# Minibinder substitutions against an archaeal adenylyltransferase

The target is nicotinamide-nucleotide adenylyltransferase from Saccharolobus solfataricus.

Target sequence: MSRGLYPGRFQPFHLGHLNVIKWSLERVDELIILVGSSQESHTVTNPFTAGERVEMIRNSLKDVGMDLSRIYIIPMPDILMNNIWAHYVSTYTPKFEVVFARNPLVVRIFKEAGYKVEIPPAFNREKYNSTYIRRLIILNDNWSELVPKPVYKYILEIKGDQRLREIVGTDK

Starting binder sequence: MEEVEYRDLSKRTKDKAMRAIERAERDARSTQESGRIEDDDGNTIYLTIYLAKEGELAGLRLLRRRRR

The two are predicted to dock like this:
């Protein structure tokens, strides 16, 4: 029984993330989706709470018929010490044998801690990236095709698009 | 001048605005940058680009000056 770790902020969860999850589950029996910066919300770069992000991820995986018994979704607060970050993560997660990450710092930190790291394929990273999606939300442009349908619906239900625009302020 | 919305711009004008935003995110020295582009009708659009501390787009204001 093998288990992988997929860290990300998921602000918001998007189709690139979904594709990495599908790819990862072809390589391991179970996957830990680590929702990083779980303490952050209601800022420009982190508009959604960890609970909201967990909901978006879970709804999206359910929508595509994924076997949720293979999935852990674990929120993780930041710490300011990169040199112990891999150990910190391992303390609060079930054991995992491989890390799926592309971020060079994440890759280096886990490799130095002795973990196997595999870099997932790029899935249209110019469009499927959270910064671009947040930008489109701020600009009130069409972002519906960049995220799973449950993410789009959920953000509108919680008025998360209005939240992000209000954080940046129309009354500055 | 009149305030306009990004979503109401043509695709070509949106592309110009997006490039200005991307330059601001890359090069900014403050939380507010300015820009200027031209729409399809030759009107000048002045951009005020608001940036978060992390350098990411936080807001946009567009003011169009009509050609005479």
């Amino acid at each position: 029984m093998s288990r992988g770790l997929y860290p990300g902020r998921f602000q918001p969860f998007h189709l690139g993330h979904l594709n990495v999850i599908k790819w990862s589950l072809e390589r391991v029996d179970e996957l830990i989706i680590l929702v990083g910066s779980s303490q952050e919300s209601h800022t420009v770069t982190n508009p959604f709470t960890a609970g909201e992000r967990v909901e978006m991820i879970r709804n999206s995986l359910k929508d595509v018929g994924m076997d949720l018994s293979r999935i852990y979704i674990i929120p993780m607060p930041d710490i300011l010490m990169n040199n112990i970050w891999a150990h910190y993560v391992s303390t609060y997660t079930p054991k995992f044998e491989v890390v799926f990450a592309r971020n060079p710092l994440v890759v280096r930190i886990f490799k130095e801690a002795g973990y196997k790291v595999e870099i997932p394929p790029a899935f249209n990273r110019e469009k499927y990236n959270s910064t671009y999606i947040r930008r489109l939300i701020i600009l009130n442009d069409n972002w519906s095709e960049l995220v799973p349908k449950p993410v789009y619906k959920y953000i509108l239900e919680i008025k998360g698009d209005q939240r992000l625009r209000e954080i940046v302020g129309t009354d500055k | 001048m009149e305030e306009v919305e990004y979503r109401d711009l043509s695709k070509r004008t949106k592309d110009k605005a997006m490039r200005a935003i991307e330059r601001a995110e890359r090069d900014a020295r403050s939380t507010q940058e300015s820009g200027r582009i031209e729409d399809d009708d030759g009107n000048t659009i002045y951009l005020t680009i608001y940036l978060a501390k992390e350098g990411e787009l936080a807001g946009l204001r567009l003011l169009r000056r009509r050609r005479r």

All structures and outcomes described here are computed predictions, and none has been measured in an experiment.

## 1. L60F

L60F is predicted to diminish binding sharply relative to the starting design, which stays the baseline. Binder L60, on the third strand, rests against L139 of a target helix, whereas the mutant cannot be placed reliably on the target. Phenylalanine is also hydrophobic, so its wider, rigid ring is the likely problem.

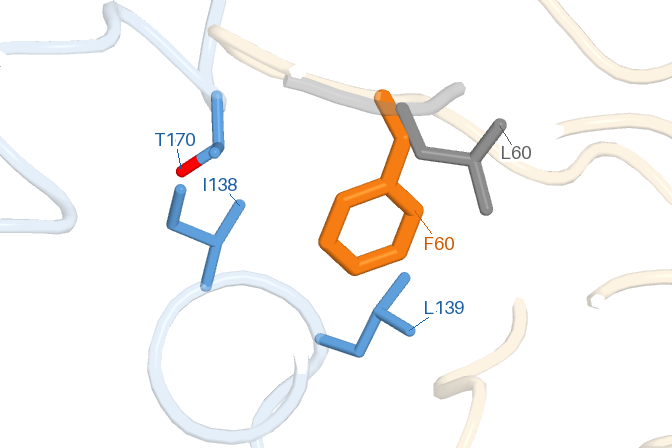
L60F near target I138, L139 and T170, with the old side chain in gray, the new one in orange and target residues in blue. The close-ups each come from a single predicted structure, whose polar contacts are dashed; some don't hold up in repeat predictions, and the text doesn't count them.

## 2. R7T+E22A+A58W

The calculation strongly disfavors R7T+E22A+A58W, and it is dropped. In the baseline, binder loop residue R7 touches target N140, helical E22 forms a salt bridge with target R135, and A58 on the third strand meets target V168. The mutant has no dependable bound arrangement. Tryptophan may crowd a spot that suits alanine, but the three effects cannot be separated.

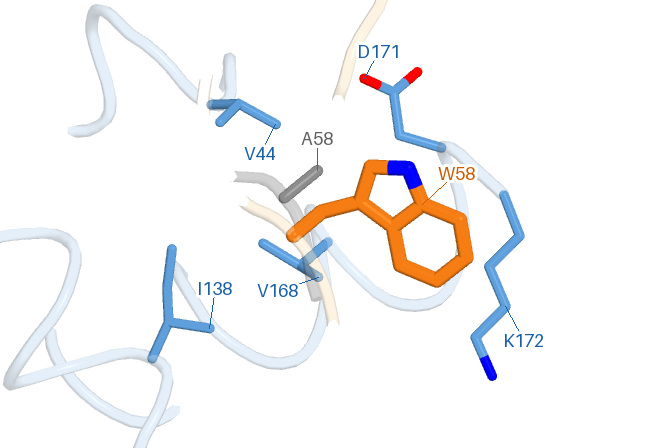
A58W with target V44, I138, V168, D171 and K172.

## 3. M18L

With M18L the modelled interaction gets weaker, so methionine stays. M18 extends from the binder helix to lie against target R135, while leucine only grazes R135 and L139. A flexible, unbranched side chain probably follows the arginine's hydrocarbon stem better than a shorter, branched one.

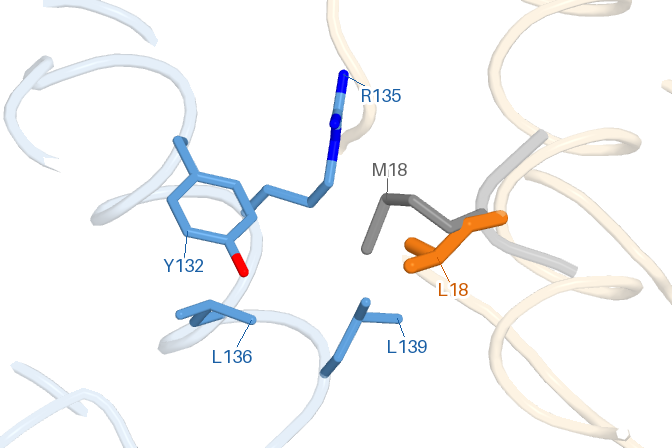
M18L alongside target Y132, R135, L136 and L139.

## 4. E22M

E22M ranks better and becomes the baseline. The substitution trades a salt bridge with target R135 for a faint contact with the same residue, so the contacts alone do not explain the gain. Binder E25 also pairs with R135 in the starting design, which may make the charge at position 22 dispensable.

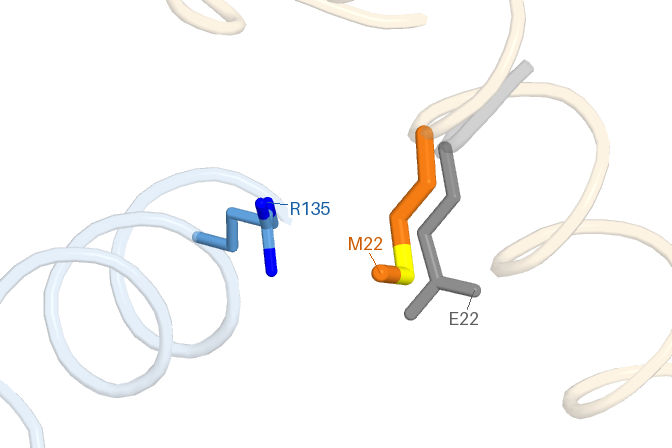
E22M next to target R135.

## 5. G59K

G59K is predicted to stabilize the complex and is carried forward. Glycine on the binder's third strand only brushes target I138 and V168, while lysine settles against V168. Having a side chain here plausibly adds contact surface, and replacing flexible glycine may also steady the strand.

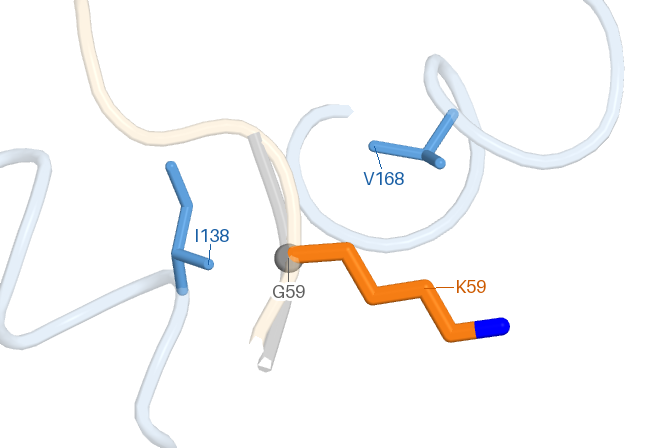
G59K with target I138 and V168.

## 6. E25D+E54K+L60S

The modelled interaction becomes much weaker with E25D+E54K+L60S, leaving the baseline as it is. Binder E25 ordinarily pairs with target R135, loop residue E54 touches target T45, and L60 meets target L139. No convincing complex emerges for the mutant. It shortens an acid, reverses a charge and puts a polar group beside a leucine, and any of these could be responsible.

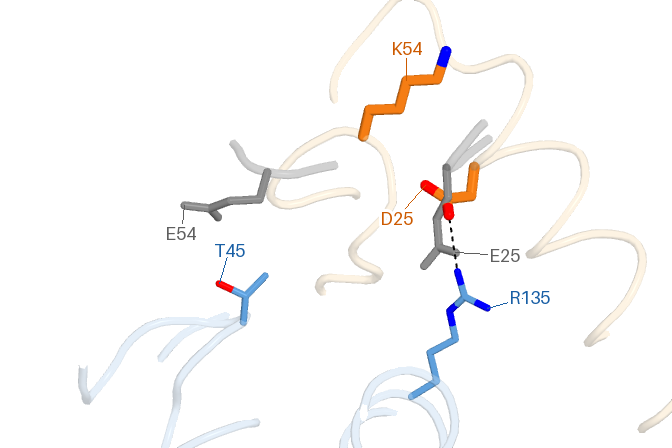
E25D and E54K with target T45 and R135.

## 7. K59S

K59S ranks about level with the baseline, and lysine is retained. Serine keeps the contact with target V168 despite being short and uncharged. The earlier gain at binder position 59 therefore seems to come from replacing glycine, with little owed to lysine's length or charge.

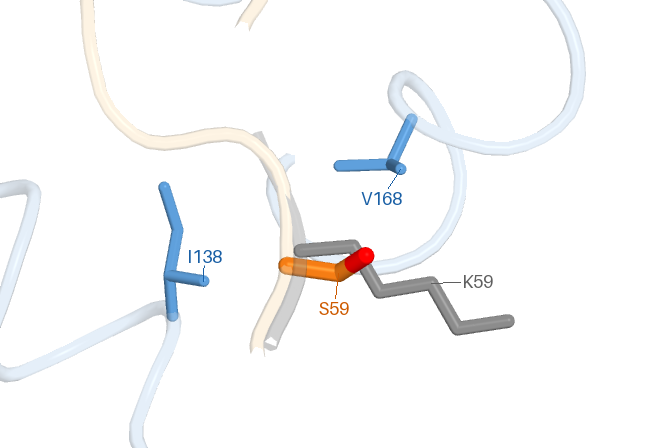
K59S near target I138 and V168.

## 8. Y6F+K59A+L60F

Y6F+K59A+L60F is predicted to destabilize the complex severely and is set aside. In the baseline, binder loop residue Y6 lies against target L139 and D141, K59 against V168, and L60 against L139. The mutant's placement is uncertain. L60F alone has the same effect, so this says little about the tyrosine hydroxyl or about alanine at 59.

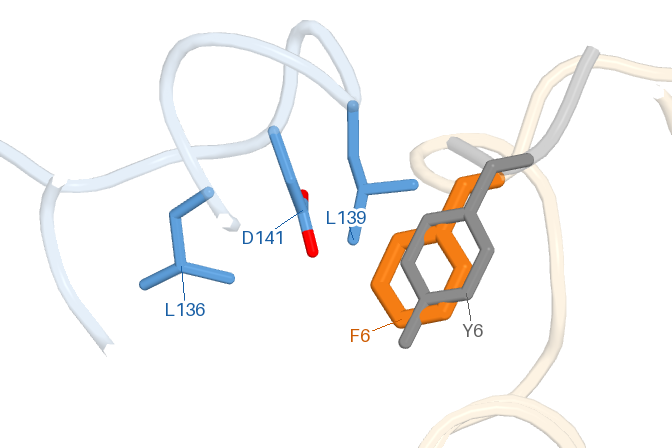
Y6F beside target L136, L139 and D141.

## 9. A52V

Predicted binding is essentially unchanged by A52V, so alanine remains. Both side chains reach from a binder loop to V44 in a target loop. There appears to be room for valine, but no reward for its extra hydrophobic surface.

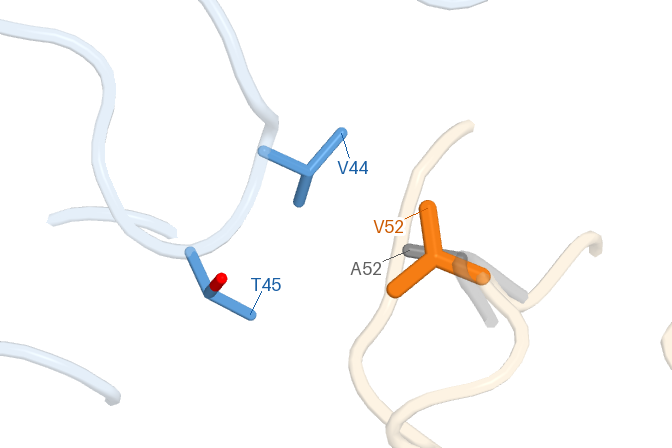
A52V with target V44 and T45.

## 10. Q32R+A52S+R68Q

The calculation favors Q32R+A52S+R68Q, and all three substitutions enter the baseline. Binder S52 touches target V44 as alanine does, while nearby E54 loses its contact with target T45. Position 32 on the first strand and position 68 at the C-terminus make no lasting target contact before or after. The contacts offer no clear reason for the gain, and no single substitution can be credited.

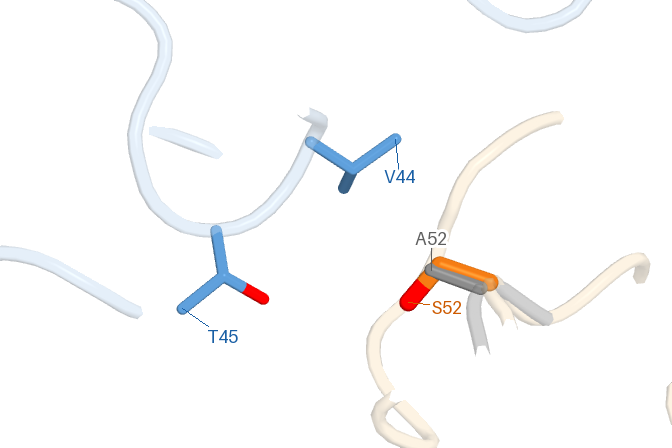
A52S with target V44 and T45.

## 11. K53P+R61K+L62F

K53P+R61K+L62F ranks far worse and is not kept. None of these binder positions engages the target consistently in either design, so the cause may be indirect. Proline restricts the backbone and could distort the loop that carries S52, E56 and L57 to the target, although the two third-strand substitutions could also contribute.

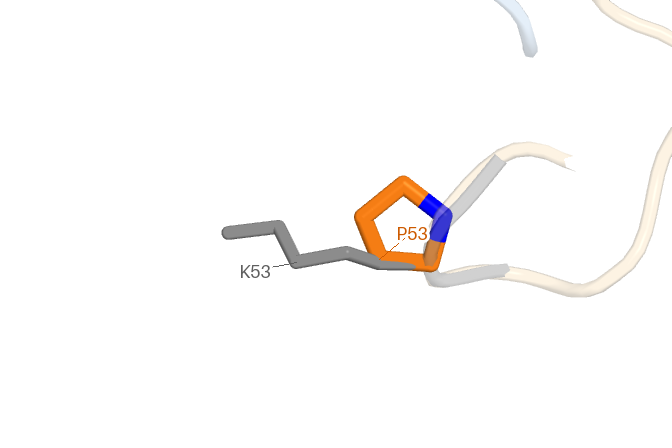
K53P, with no target residue close enough to be drawn.

## 12. D27E+R36S+L63K

D27E+R36S+L63K leaves the modelled interaction about as strong as before, and the baseline stands. The positions lie on the binder's helix, first strand and third strand, respectively, and none holds a target contact with either side chain. That probably explains why the combined changes in size and charge are tolerated.

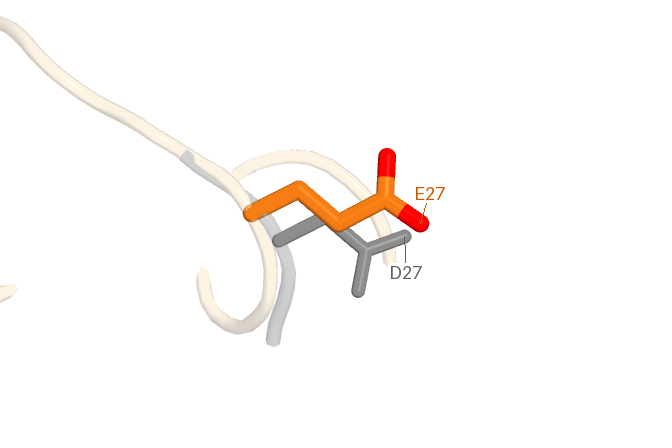
D27E, with no target residue near enough to show.

## 13. R32M+L57F+L60H

A large drop in binding is predicted for R32M+L57F+L60H, which is discarded. Binder F57 meets the same target residues as leucine (R135, I138 and L139), H60 still touches L139, and position 32 stays out of contact. Binder E56 even gains a hydrogen bond to target T45, and both E56 and A58 reach target V44.

These contacts do not account for the loss. The two rings may fit poorly against the target helix, which would agree with L60F, but neither substitution is isolated here.

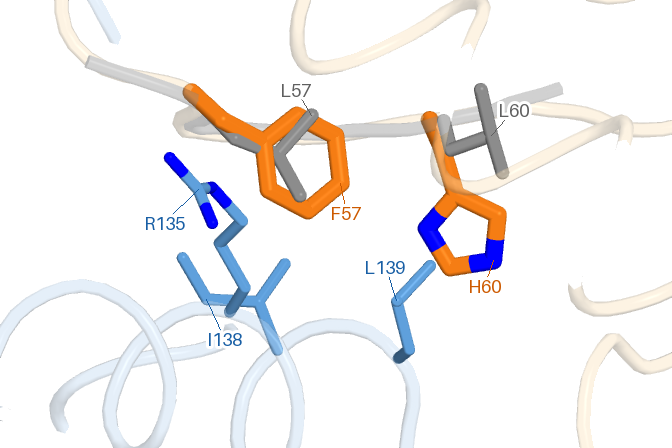
L57F and L60H against target R135, I138 and L139.

## 14. R61K

The calculation is indifferent to R61K, and the baseline keeps arginine. This third-strand binder position stays positively charged and has no persistent target partner either way. R61K alone is thus unlikely to explain the loss in mutant 11.

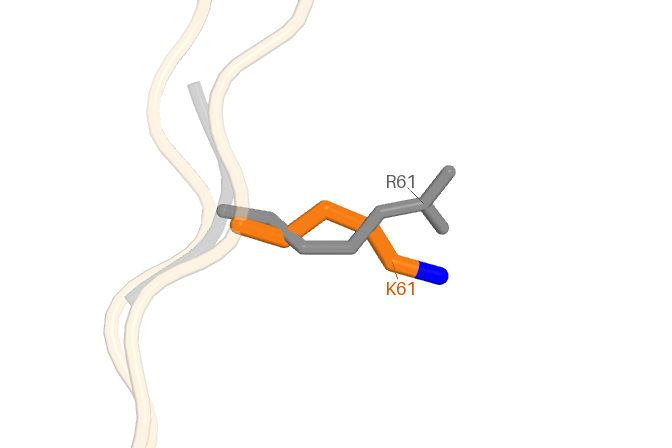
R61K, with no target residue within drawing range.

## 15. E38T

E38T ranks much the same as the baseline and is not adopted. Neither glutamate nor threonine at this site on the binder's first strand has a stable target contact. Elsewhere, binder R7 picks up a contact with target D141, with no evident predicted benefit.

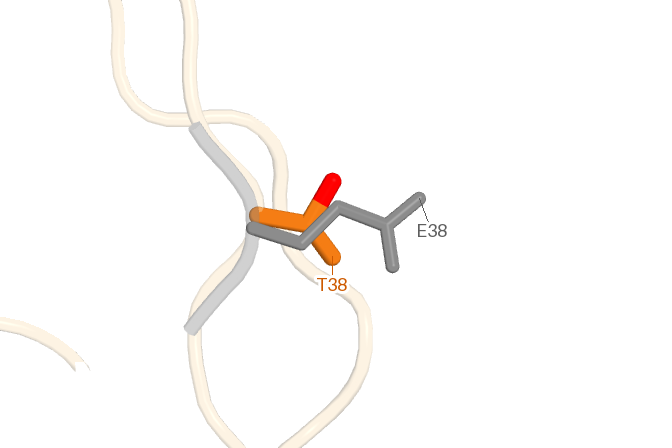
E38T, with no target residue close enough to appear.

## 16. E25Y+R32W+Y50K

E25Y+R32W+Y50K is heavily disfavored by the calculation, so the baseline holds. Binder E25 lies along target R135 and pairs with its charge, whereas R32 and second-strand Y50 have no regular target contact. The mutant lacks a well-defined binding position. Losing the salt bridge is a plausible cause, but the strand substitutions could also disturb the binder's own fold.

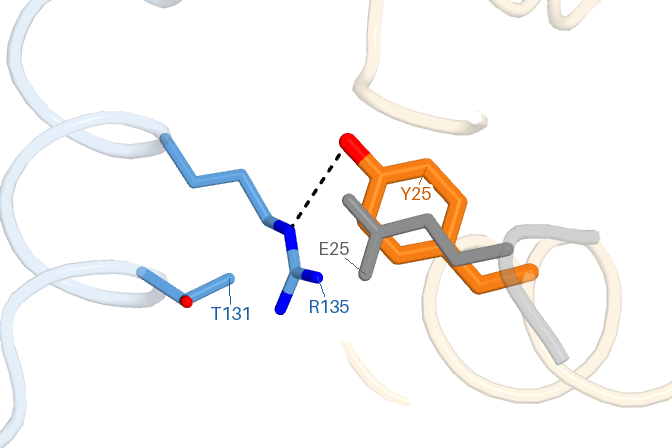
E25Y near target T131 and R135.

## 17. R29T+L60A+R61K

R29T+L60A+R61K is predicted to boost binding and becomes the baseline. Binder A60 only skims target L139, while loop position 29 and strand position 61 remain out of contact. Elsewhere, binder M22 now rests against target R135, R7 reaches target D141, and E56 forms a hydrogen bond with target T45.

A smaller residue at 60 may let the binder seat more comfortably, consistent with the poor showing of rings there. Serine is small too, but it is polar and appears only with other interface substitutions. R61K is neutral alone, which points to L60A, R29T or the combination without deciding among them.

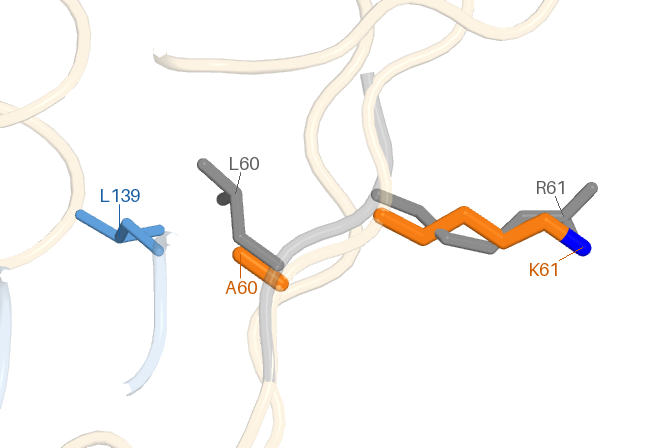
L60A and R61K, with target L139.

## 18. L62F

With L62F the predicted stability of the complex is about the same, and leucine stays. The ring reaches from the binder's third strand to target L139, a contact that leucine lacks, but brings no clear advantage. With both L62F and R61K tolerated singly, K53P is the main suspect in mutant 11, although L62F is tested here on a different baseline.

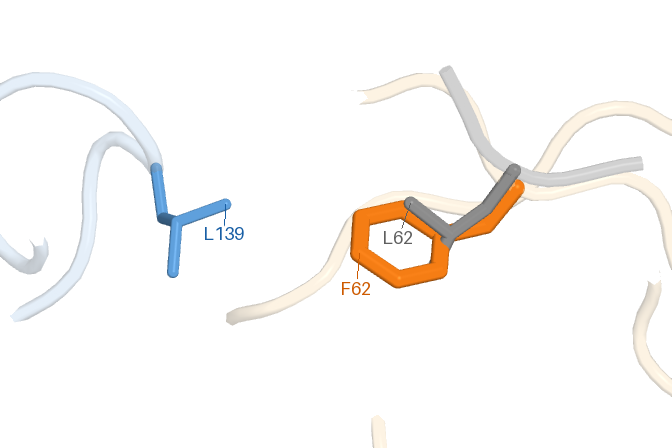
L62F beside target L139.

## The best design

Mutant 17 is the best overall and ranks far better than the starting design, with a confidently predicted interface. It carries E22M+R29T+Q32R+A52S+G59K+L60A+R61K+R68Q.

Final binder sequence: MEEVEYRDLSKRTKDKAMRAIMRAERDATSTRESGRIEDDDGNTIYLTIYLSKEGELAKAKLLRRRRQ

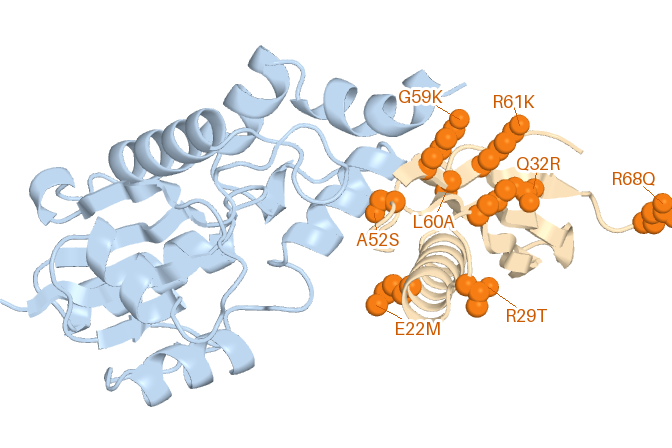
The whole final complex, with the target in pale blue, the binder in pale orange and side chains that differ from the start as orange spheres.

## What the predictions favor against this target

The modelled interface centers on the target helix bearing R134, R135, I138 and L139. Binder L57 lies across R135, I138 and L139, and I21 and Y6 also cover L139, making a largely hydrophobic center. Target R135 is flanked by binder M18, which also touches target Y132, and by M22, while binder E25 supplies a salt bridge. The predictions favor methionine over leucine at 18 and over glutamate at 22. Keeping E25 looks prudent, although it is never changed alone.

Polar residues hold the edges. Binder K14 pairs with target D141, which Y6 and R7 also touch, and R7 meets target N140 as well. Binder E56 pairs with target R134 and hydrogen-bonds to T45. These roles rest on modelled contacts, without single substitutions to test them.

Near target V44, binder position 52 accepts alanine, valine or serine. Near target V168, binder A58 provides a compact contact, and lysine is favored over glycine at 59, with serine doing about as well. Alanine at 60 is compatible with the best predicted binding.

The clearest thing to avoid is phenylalanine at binder position 60. Rings at 57 or 58, histidine at 60 and proline at 53 are also suspect, on the weaker evidence of combined substitutions. Added contacts alone are a poor guide, since several mutants gain them without ranking better.